Mutating a minibinder against ribonuclease VapC

The starting design is a 91-residue minibinder with three helices, and it sits against a largely helical face of ribonuclease VapC from Gammaproteobacteria.

Target sequence: MRFLLDTNAVIAMHKHQGFRTKLQQHHVADIAISVITQYELYYGAFNGSSQHLSANLLRIESIPFTTLTFTPEDAKRAAIVRAATKNQPIGSYDILIAAQALERDLILVTHNTREFMRVPKLRLEDWL

Starting binder: MAKRKPLTEEQKKKYRKKLQKMLERLLEMGEDPNVSLEDFKKEAKEFKKAVKYVAKRMTVAELEKFAKGYFYKLKQFEKYLEEKRKKKKKQ

The two are predicted to dock like this:
């Protein structure tokens, strides 16, 4: 396991051919998503048009990547990240995802590099 | 993950045939007016589990090639069955 996709990266894999081309080079087993991202995708599906709900749920539930749980060790890491970035705060969910990447020594795949570059020792890639 | 063995080309062919057969059954169910949405979703869930098992042993490129277009077709059939249920209720 090498890469953790943020929420926008998971959306981009459905919409952006350049992102999809980069993603296609990797083993499925090397890619992870956060349970935080999974929550956000489900919220989008339930908060959106009922016309597309079944299709969106199927898309979410068909994602072949490992979903990372949020552990007590992730919580401690997230608190450290939040303290380290208090002068230029990062979004609450982004902190949780950054902590999961740090605890597992994963590369965070994100287009929001300006925000995440504030996190000490976090490895980033932008596939957009 | 504990299950990291790459599939051989023979194993890929075998799993491809099995998944193709499951997909063909789902397509037949989607076109059958007597199949309930619940039964279709049950079979779709089993197909998705089988795809996830195989996917762990592939690149994303291999998985997309392997699963060419079936996800979109399954969504279309689920939507079709939902619409038929609504029409029956209104009549």
């Amino acid at each position: 396991m090498r890469f953790l996709l943020d929420t926008n990266a998971v959306i981009a894999m459905h919409k952006h051919q350049g992102f999809r081309t980069k993603l296609q080079q990797h083993h499925v087993a090397d890619i992870a998503i956060s349970v935080i991202t999974q929550y956000e995708l489900y919220y989008g599906a339930f908060n959106g048009s009922s016309q597309h709900l079944s299709a969106n749920l199927l898309r979410i539930e068909s994602i072949p990547f490992t979903t990372l749980t949020f552990t007590p060790e992730d919580a401690k890491r997230a608190a450290i990240v939040r303290a380290a970035t208090k002068n230029q705060p990062i979004g609450s969910y982004d902190i949780l995802i950054a902590a999961q990447a740090l605890e597992r020594d994963l590369i965070l795949v994100t287009h929001n590099t300006r925000e995440f570059m504030r996190v000490p020792k976090l490895r980033l890639e932008d596939w957009l | 993950m504990a299950k990291r063995k790459p599939l051989t080309e023979e194993q890929k062919k075998k799993y491809r045939k099995k998944l193709q057969k499951m997909l063909e059954r789902l397509l037949e169910m989607g076109e059958d007016p007597n199949v309930s949405l619940e039964d279709f979703k049950k079979e779709a869930k089993e197909f998705k589990k089988a795809v996830k098992y195989v996917a762990k042993r592939m690149t994303v490129a291999e998985l997309e090639k392997f699963a060419k277009g079936y996800f979109y077709k399954l969504k279309q059939f689920e939507k079709y069955l939902e619409e038929k249920r609504k029409k029956k209720k209104k009549q």

Nothing here is measured in a lab: the structures are computed, and each effect is judged from a model's prediction of the interface.

The binder makes most of its contacts where a loop enters helix 3. Its Met58 and Val60 form backbone hydrogen bonds with target Val28 and His26, and its neighbouring residues gather around target Gln24 and Pro64. Farther along, binder Lys75 meets target Leu58. Every mutation is in the binder, and each variant is built from and compared with the incumbent, the best design so far.

1. What does p.Thr59Asn do to a loop residue that rests against target His26 and His27? Predicted affinity falls. The model can no longer place the binder reliably, so no new contacts can be described. Threonine's branched side chain may help shape this loop in a way asparagine cannot.

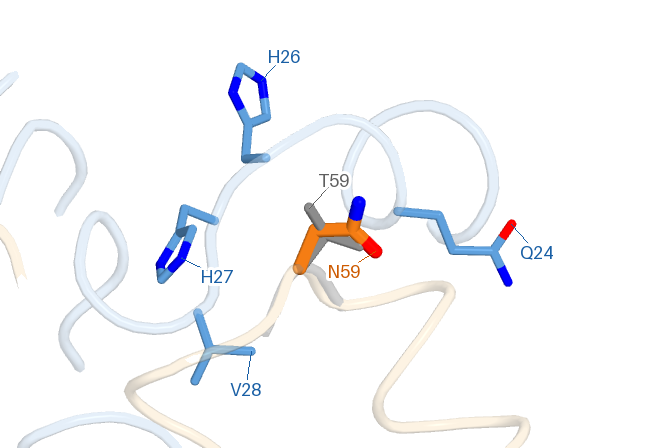
Binder p.Thr59Asn near target Gln24, His26, His27 and Val28, with the old side chain gray, the new one orange and target residues blue. Dashes in these pictures mark polar contacts in a single prediction; some don't hold up in repeat predictions, and the text doesn't count them.

2. How do p.Lys52Glu, p.Ala61Glu and p.Glu64Leu fare together? Lys52 grazes target Glu61 and Ile63, while Ala61 and Glu64 both hydrogen-bond to target Gln24, the former through its backbone. The predicted effect is negative, and the docking becomes uncertain. Leucine cannot make the side-chain hydrogen bond, and Glu52 might repel target Glu61, but neither cause is isolated.

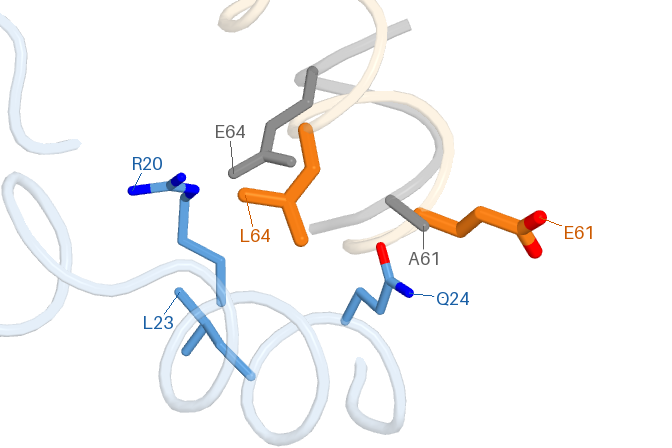
Binder p.Glu64Leu and p.Ala61Glu with target Arg20, Leu23 and Gln24.

3. What comes of p.Ala55Leu, p.Thr59Asp and p.Val60Ile? Ala55 brushes target Val28 and Pro64, Thr59 lies against His26 and His27, and Val60 nestles among Leu23, Gln24, Val28 and Phe65. The combination is predicted to weaken binding. No dependable complex emerges. Added bulk or the new charge could disturb this closely fitted region.

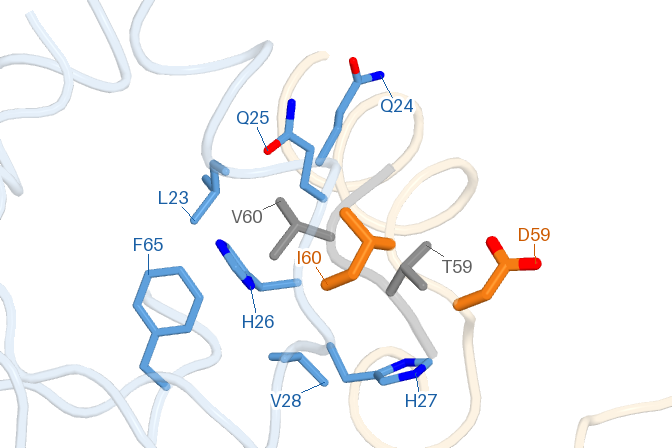
Binder p.Val60Ile and p.Thr59Asp beside target Leu23, Gln24 to Val28, and Phe65.

4. And p.Val60Ile alone, at the position enclosed by target Leu23, Gln24, Val28 and Phe65? It is predicted to be harmful. Again the binder's placement is unresolved. Isoleucine adds just one carbon, which suggests that valine already fits this mostly nonpolar hollow well.

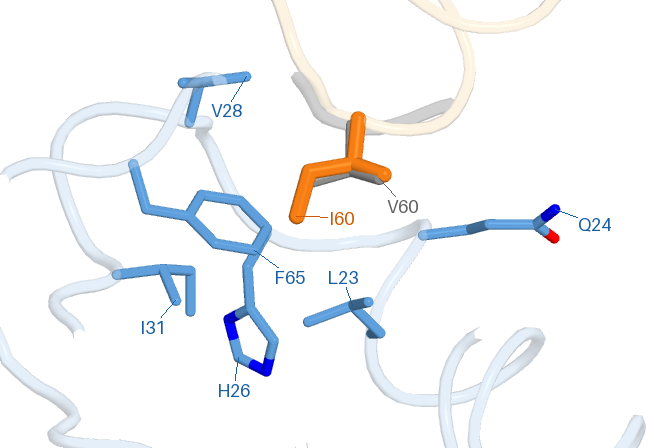
Binder p.Val60Ile among target Leu23, Gln24, His26, Val28, Ile31 and Phe65.

5. What happens with p.Ala61Val and p.Glu82Arg, given that Ala61 touches and hydrogen-bonds to target Gln24 and Glu82 has no lasting partner? Predicted binding is essentially unchanged, and the incumbent stays. Val61 still touches Gln24 but lacks the backbone bond, while Arg82 only skims target Ser54. Both positions appear to have some latitude, unless their effects cancel.

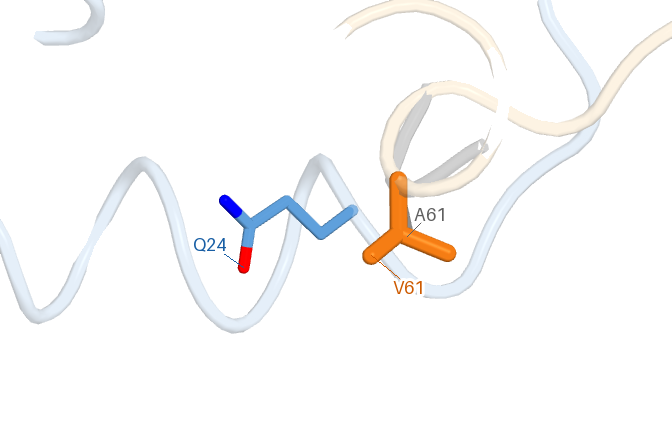
Binder p.Ala61Val next to target Gln24.

6. How does the design respond to p.Arg57Ser and p.Glu64Asp? Arg57 has no regular contact with the target, and Glu64 lies against and hydrogen-bonds to target Gln24. Predicted affinity rises, and this variant becomes the incumbent. Asp64 keeps the hydrogen bond and adds a salt bridge to target Arg20. The binder repositions, bringing its Glu78 against target Ala55. The shorter acid may present its charge better, though Ser57, still out of contact, could contribute indirectly.

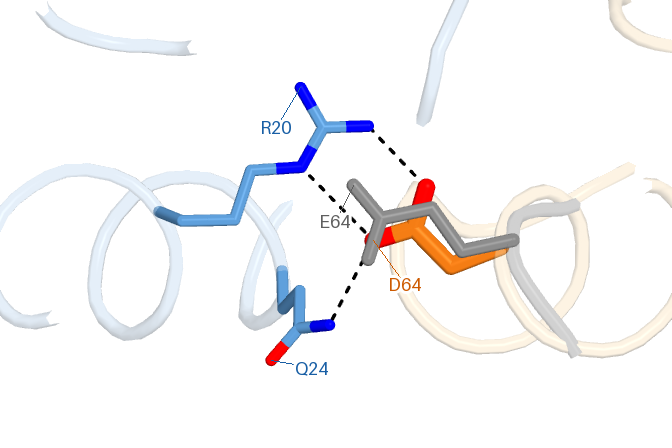
Binder p.Glu64Asp with target Arg20 and Gln24.

7. What is the effect of p.Thr59His with p.Arg85Leu? In the incumbent, Thr59 leans on target His27, and Arg85 hydrogen-bonds to target Gln51 and His52. Predicted binding is greatly reduced, and the model settles on no trustworthy arrangement. A bulky ring may not suit the loop, and leucine cannot replace arginine's hydrogen bonds, so either mutation could be responsible.

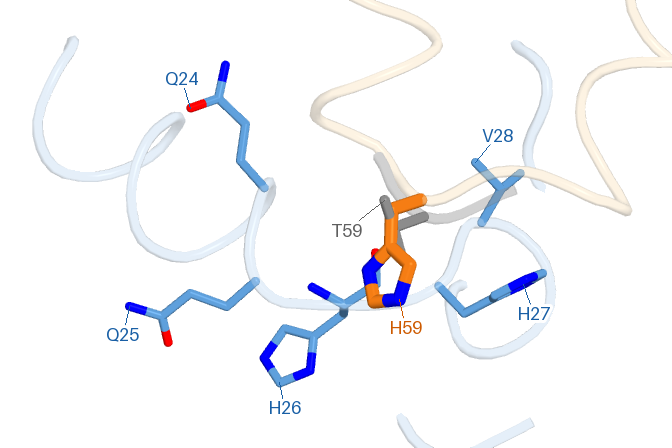
Binder p.Thr59His beside the target stretch from Gln24 to Val28.

8. Phe40 in helix 2 lies against target Ser54 and Leu57, so what does p.Phe40Trp do? It is predicted to be harmless but no better, and is not kept. Trp40 loses those contacts as the binder moves. Binder Lys75 reaches target Leu58, while Glu78 leaves target Ala55. The contacts of Phe40 seem replaceable at this stage.

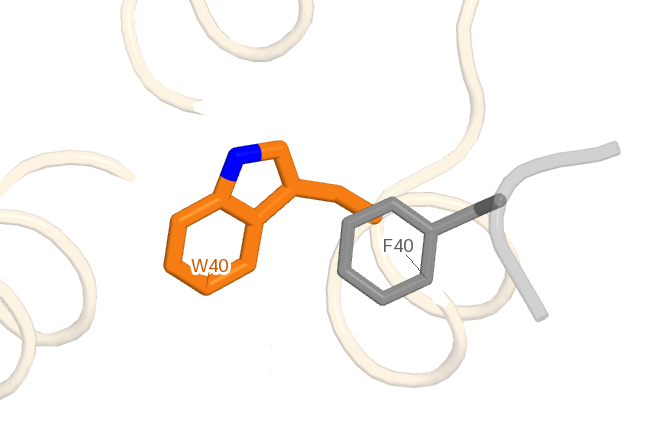
Binder p.Phe40Trp, with the old binder overlaid on the new pose and no target residue near enough to draw.

9. What follows from p.Leu26Ile and p.Asp64Asn? Leu26 in helix 1 touches target Leu58, and Asp64 bonds with target Arg20 and Gln24. Predicted affinity falls. Ile26 drops out of contact, and Asn64 only brushes Gln24. In the altered pose, binder Phe71 and Lys75 gain contacts and Glu78 loses one. Asparagine has aspartate's size without its charge, so the missing salt bridge is a plausible cause, as is the lost leucine contact.

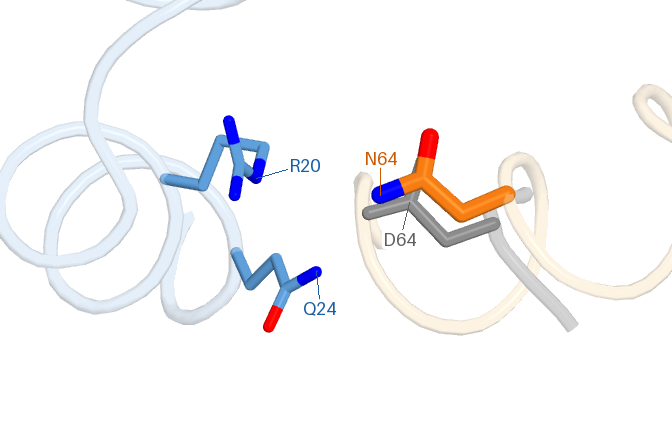
Binder p.Asp64Asn with target Arg20 and Gln24.

10. How do p.Lys48Arg, p.Ala55Gly and p.Leu63Trp work out? Lys48 touches target Glu61, Ala55 touches Val28, and Leu63 spans Val28 and Pro64. The set is predicted to strengthen binding, and all three mutations pass into a new incumbent. Trp63 rests on target Pro64, Gly55 hardly reaches Val28, and Arg48 has no consistent partner. The binder resettles with Lys52 and Phe71 on target Ser62 and Lys75 on Leu58, while Glu78 leaves Ala55. Aromatic rings stack well on proline, and glycine may make room, but the credit cannot be divided.

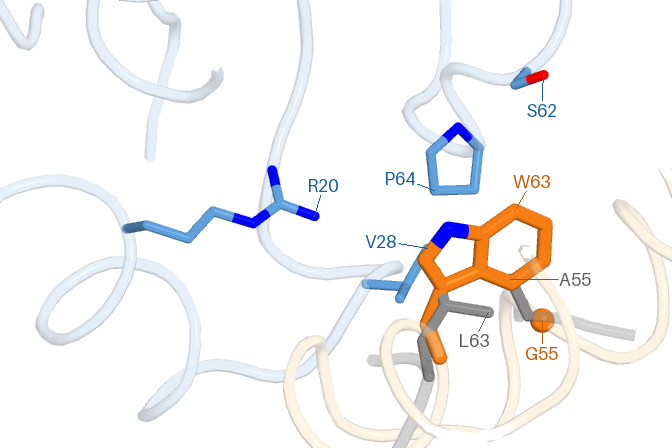
Binder p.Leu63Trp and p.Ala55Gly with target Arg20, Val28, Ser62 and Pro64.

11. What about p.Val60Ile, p.Asp64Gln and p.Lys75Val? Val60 fills the hollow by target Leu23 and Phe65, Asp64 pairs with Arg20 and Gln24, and Lys75 touches Leu58. The predicted effect is negative. Ile60 does dock this time and extends to target His26 and His27, but binder Ala61 loses its backbone bond to Gln24. Val75 keeps the Leu58 contact, and Gln64 bonds to Gln24 with no salt bridge. A strained fit at 60 and the missing charge at 64 would both agree with earlier variants.

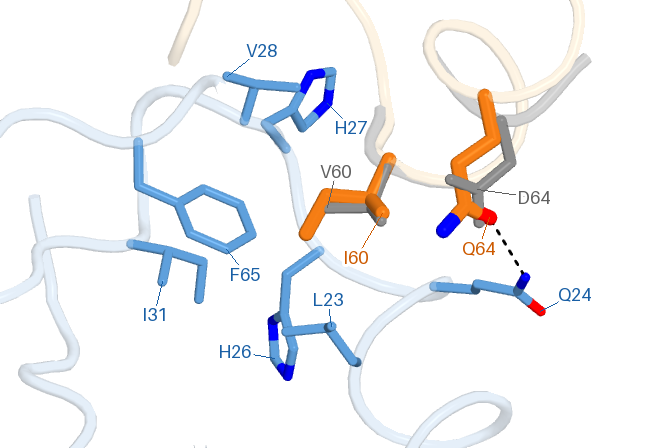
Binder p.Val60Ile and p.Asp64Gln amid target Leu23, Gln24, His26, His27, Val28, Ile31 and Phe65.

12. What do p.Pro6Tyr and p.Phe71Tyr bring, where Pro6 skims target His27 and Phe71 sits on target Ser62? The predicted effect is neutral, so neither is retained. Tyr6 makes fuller contact with His27, and Tyr71 stays on Ser62. The ring at 71 probably does the same job with or without a hydroxyl.

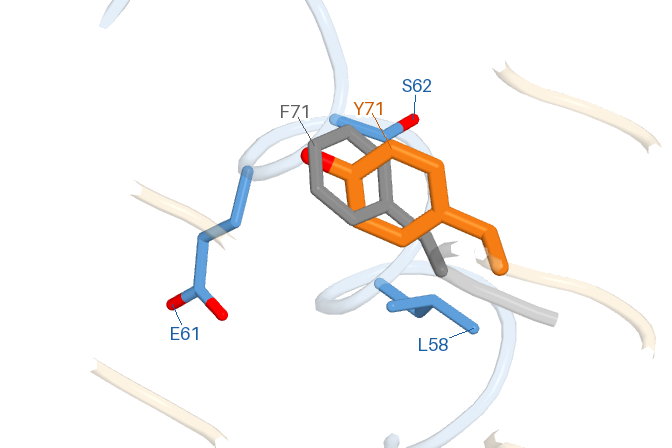
Binder p.Phe71Tyr near target Leu58, Glu61 and Ser62.

13. How does p.Trp63Phe affect the residue covering target Pro64? Predicted affinity holds about level, and tryptophan stays. Phe63 touches both Pro64 and Val28 of the target, and binder Arg4 picks up target Ala29. Either aromatic ring appears adequate over the proline.

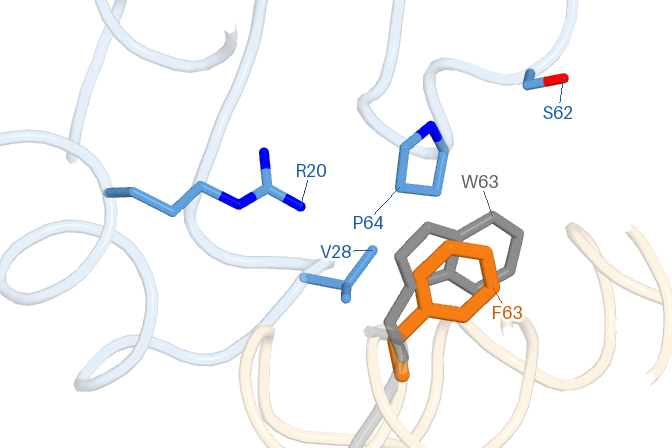
Binder p.Trp63Phe with target Arg20, Val28, Ser62 and Pro64.

14. What does p.Glu82Ala do at a helix 3 position with no persistent target contact? Predicted affinity rises sharply, making this the incumbent. Ala82 itself only grazes target His52, but the binder reorients so that its Leu23, Leu26 and Leu27 all meet target Leu58. Binder Lys52 gives up target Glu61 and Ser62, and Ala61 loses its backbone bond to Gln24. A small side chain may let this hydrophobic cluster close up. Removing the negative charge seems an incomplete explanation, since the earlier variant with Arg82 brings no predicted gain.

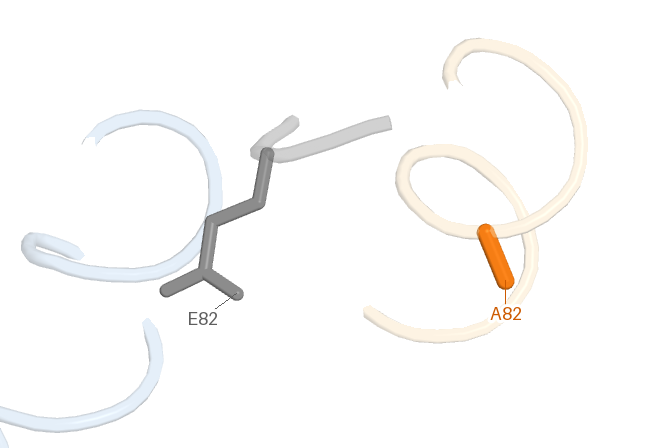
Binder p.Glu82Ala, with the old binder overlaid on the new pose and no target residue within drawing range.

15. Leu74 lies across target Ala55, Leu58 and Arg59, so how does p.Leu74Glu fare? It is predicted to weaken binding. Glu74 touches only Arg59 and forms no salt bridge with it. Binder Phe47 trades target Leu58 for Ser62, and Leu81 leaves target His52. A carboxylate is probably a poor cover for this largely nonpolar patch, even with an arginine nearby.

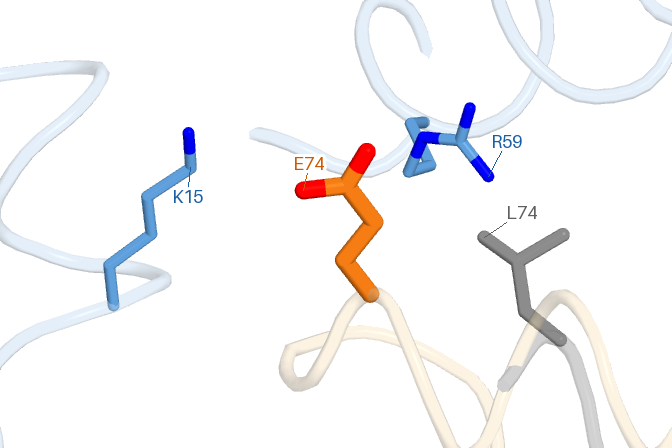
Binder p.Leu74Glu with target Lys15 and Arg59, the old binder overlaid on the new pose.

16. What results from p.Phe47Tyr and p.Thr59Ser, when Phe47 touches target Leu58 and Glu61 and Thr59 touches His27? The predicted effect is strongly negative. Tyr47 keeps Glu61 and hydrogen-bonds to target Ser62 but leaves Leu58, while Ser59 makes only glancing contacts with His26, His27 and Val28. Binder Lys3 loses target His27, and Leu74 loses Ala55 and Arg59. The new hydrogen bond apparently cannot offset looser packing in both regions.

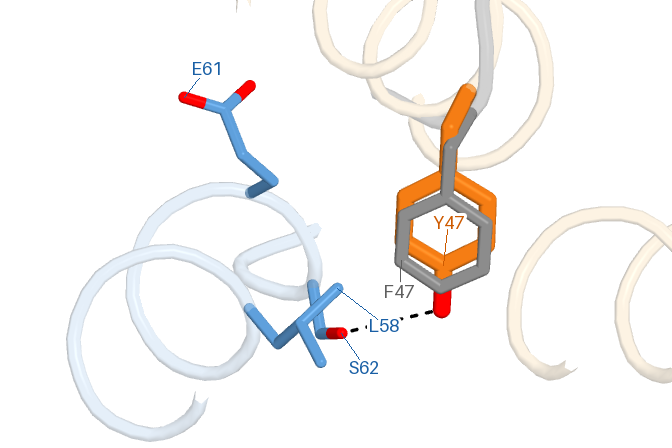
Binder p.Phe47Tyr with target Leu58, Glu61 and Ser62.

17. And if p.Phe47Tyr comes with p.Ala2Lys and p.Leu74Ile? Phe47 and Leu74 share target Leu58 among their contacts, and Ala2 brushes target Ala29. Predicted binding is reduced. Tyr47 again bonds to target Ser62, Ile74 holds Ala55 and Arg59, and Lys2 finds no partner. Binder Leu37, Phe40 and Phe77 each lose a contact, although Glu78 gains one. Neither Tyr47 nor Ile74 reaches Leu58, which may be the main cost.

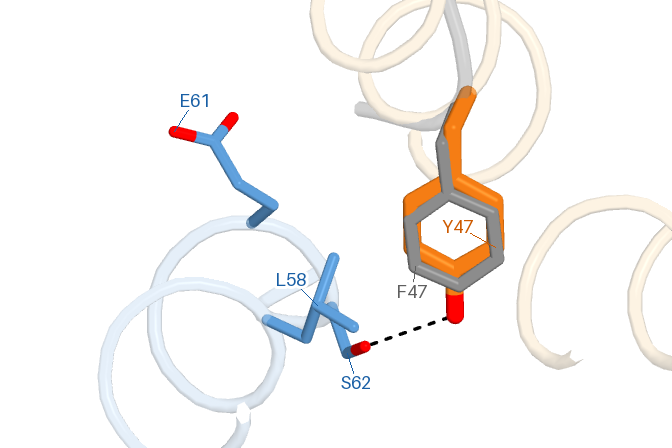
Binder p.Phe47Tyr shown against target Leu58, Glu61 and Ser62.

18. What does p.Lys41Phe make of a helix 2 position that has no stable hold on the target? Predicted binding is about the same, and the incumbent stands. Phe41 does reach target Phe46 and Leu57. These contacts look chemically well matched, and they do not explain the lack of gain.

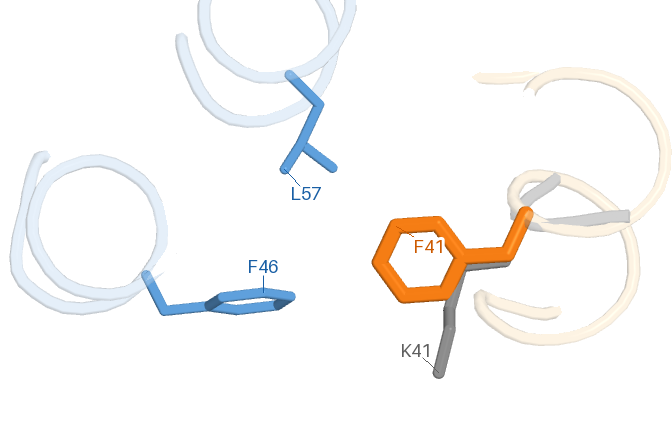
Binder p.Lys41Phe beside target Phe46 and Leu57.

19. What does p.Thr59Ser do by itself to the residue resting on target His27? It is predicted to be very harmful. Ser59 only skims His26, His27 and Val28. As the binder moves, its Lys3 loses target His27 and Asp30, and its Leu23 leaves target Leu58, despite new contacts from Lys52 and Lys75. Serine keeps the hydroxyl and lacks only a methyl, so threonine's branched shape probably steadies the loop. This mutation could account for much of the predicted loss in variant 16.

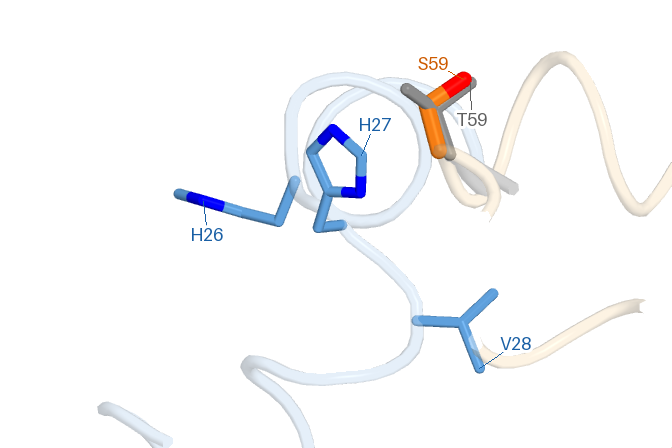
Binder p.Thr59Ser with target His26, His27 and Val28.

The best design overall is variant 14, which carries p.Lys48Arg, p.Ala55Gly, p.Arg57Ser, p.Leu63Trp, p.Glu64Asp and p.Glu82Ala. Its predicted binding is greatly improved over the start, and its interface is modelled with confidence.

Final binder: MAKRKPLTEEQKKKYRKKLQKMLERLLEMGEDPNVSLEDFKKEAKEFRKAVKYVGKSMTVAEWDKFAKGYFYKLKQFEKYLAEKRKKKKKQ

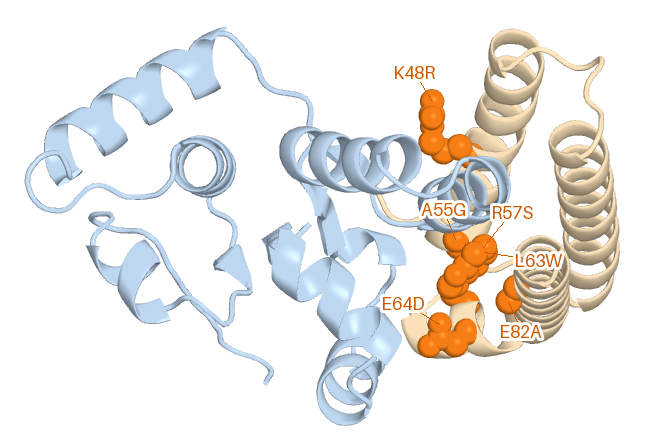
The whole final complex, with the target pale blue, the binder pale orange and side chains that differ from the start as orange spheres.

What, then, does this target want from a binder? The predictions favor a closely fitted loop along target His26 to Val28, held by backbone hydrogen bonds from binder Met58 and Val60. They favor threonine at 59 and valine at 60, where even serine and isoleucine, respectively, are predicted to weaken binding. Nearby, they favor aspartate at 64 for target Arg20 and Gln24, and either tryptophan or phenylalanine at 63 over target Pro64, although Asp64 and Trp63 each arrive with other mutations.

The predictions also favor hydrophobic cover for target Leu58, supplied by binder Leu23, Leu26, Leu27, Phe40, Phe47 and Leu74, together with a small alanine at 82. In the final model, salt bridges from binder Lys3, Arg48 and Glu78 to target Asp30, Glu61 and Arg59 add to these contacts, though their individual value is untested. The predictions argue against putting an acid at 74, and less directly against neutralizing 64 or trading the Leu58 contact at 47 for a hydrogen bond. Extra aromatic bulk at 6, 40 or 41 brings no predicted benefit.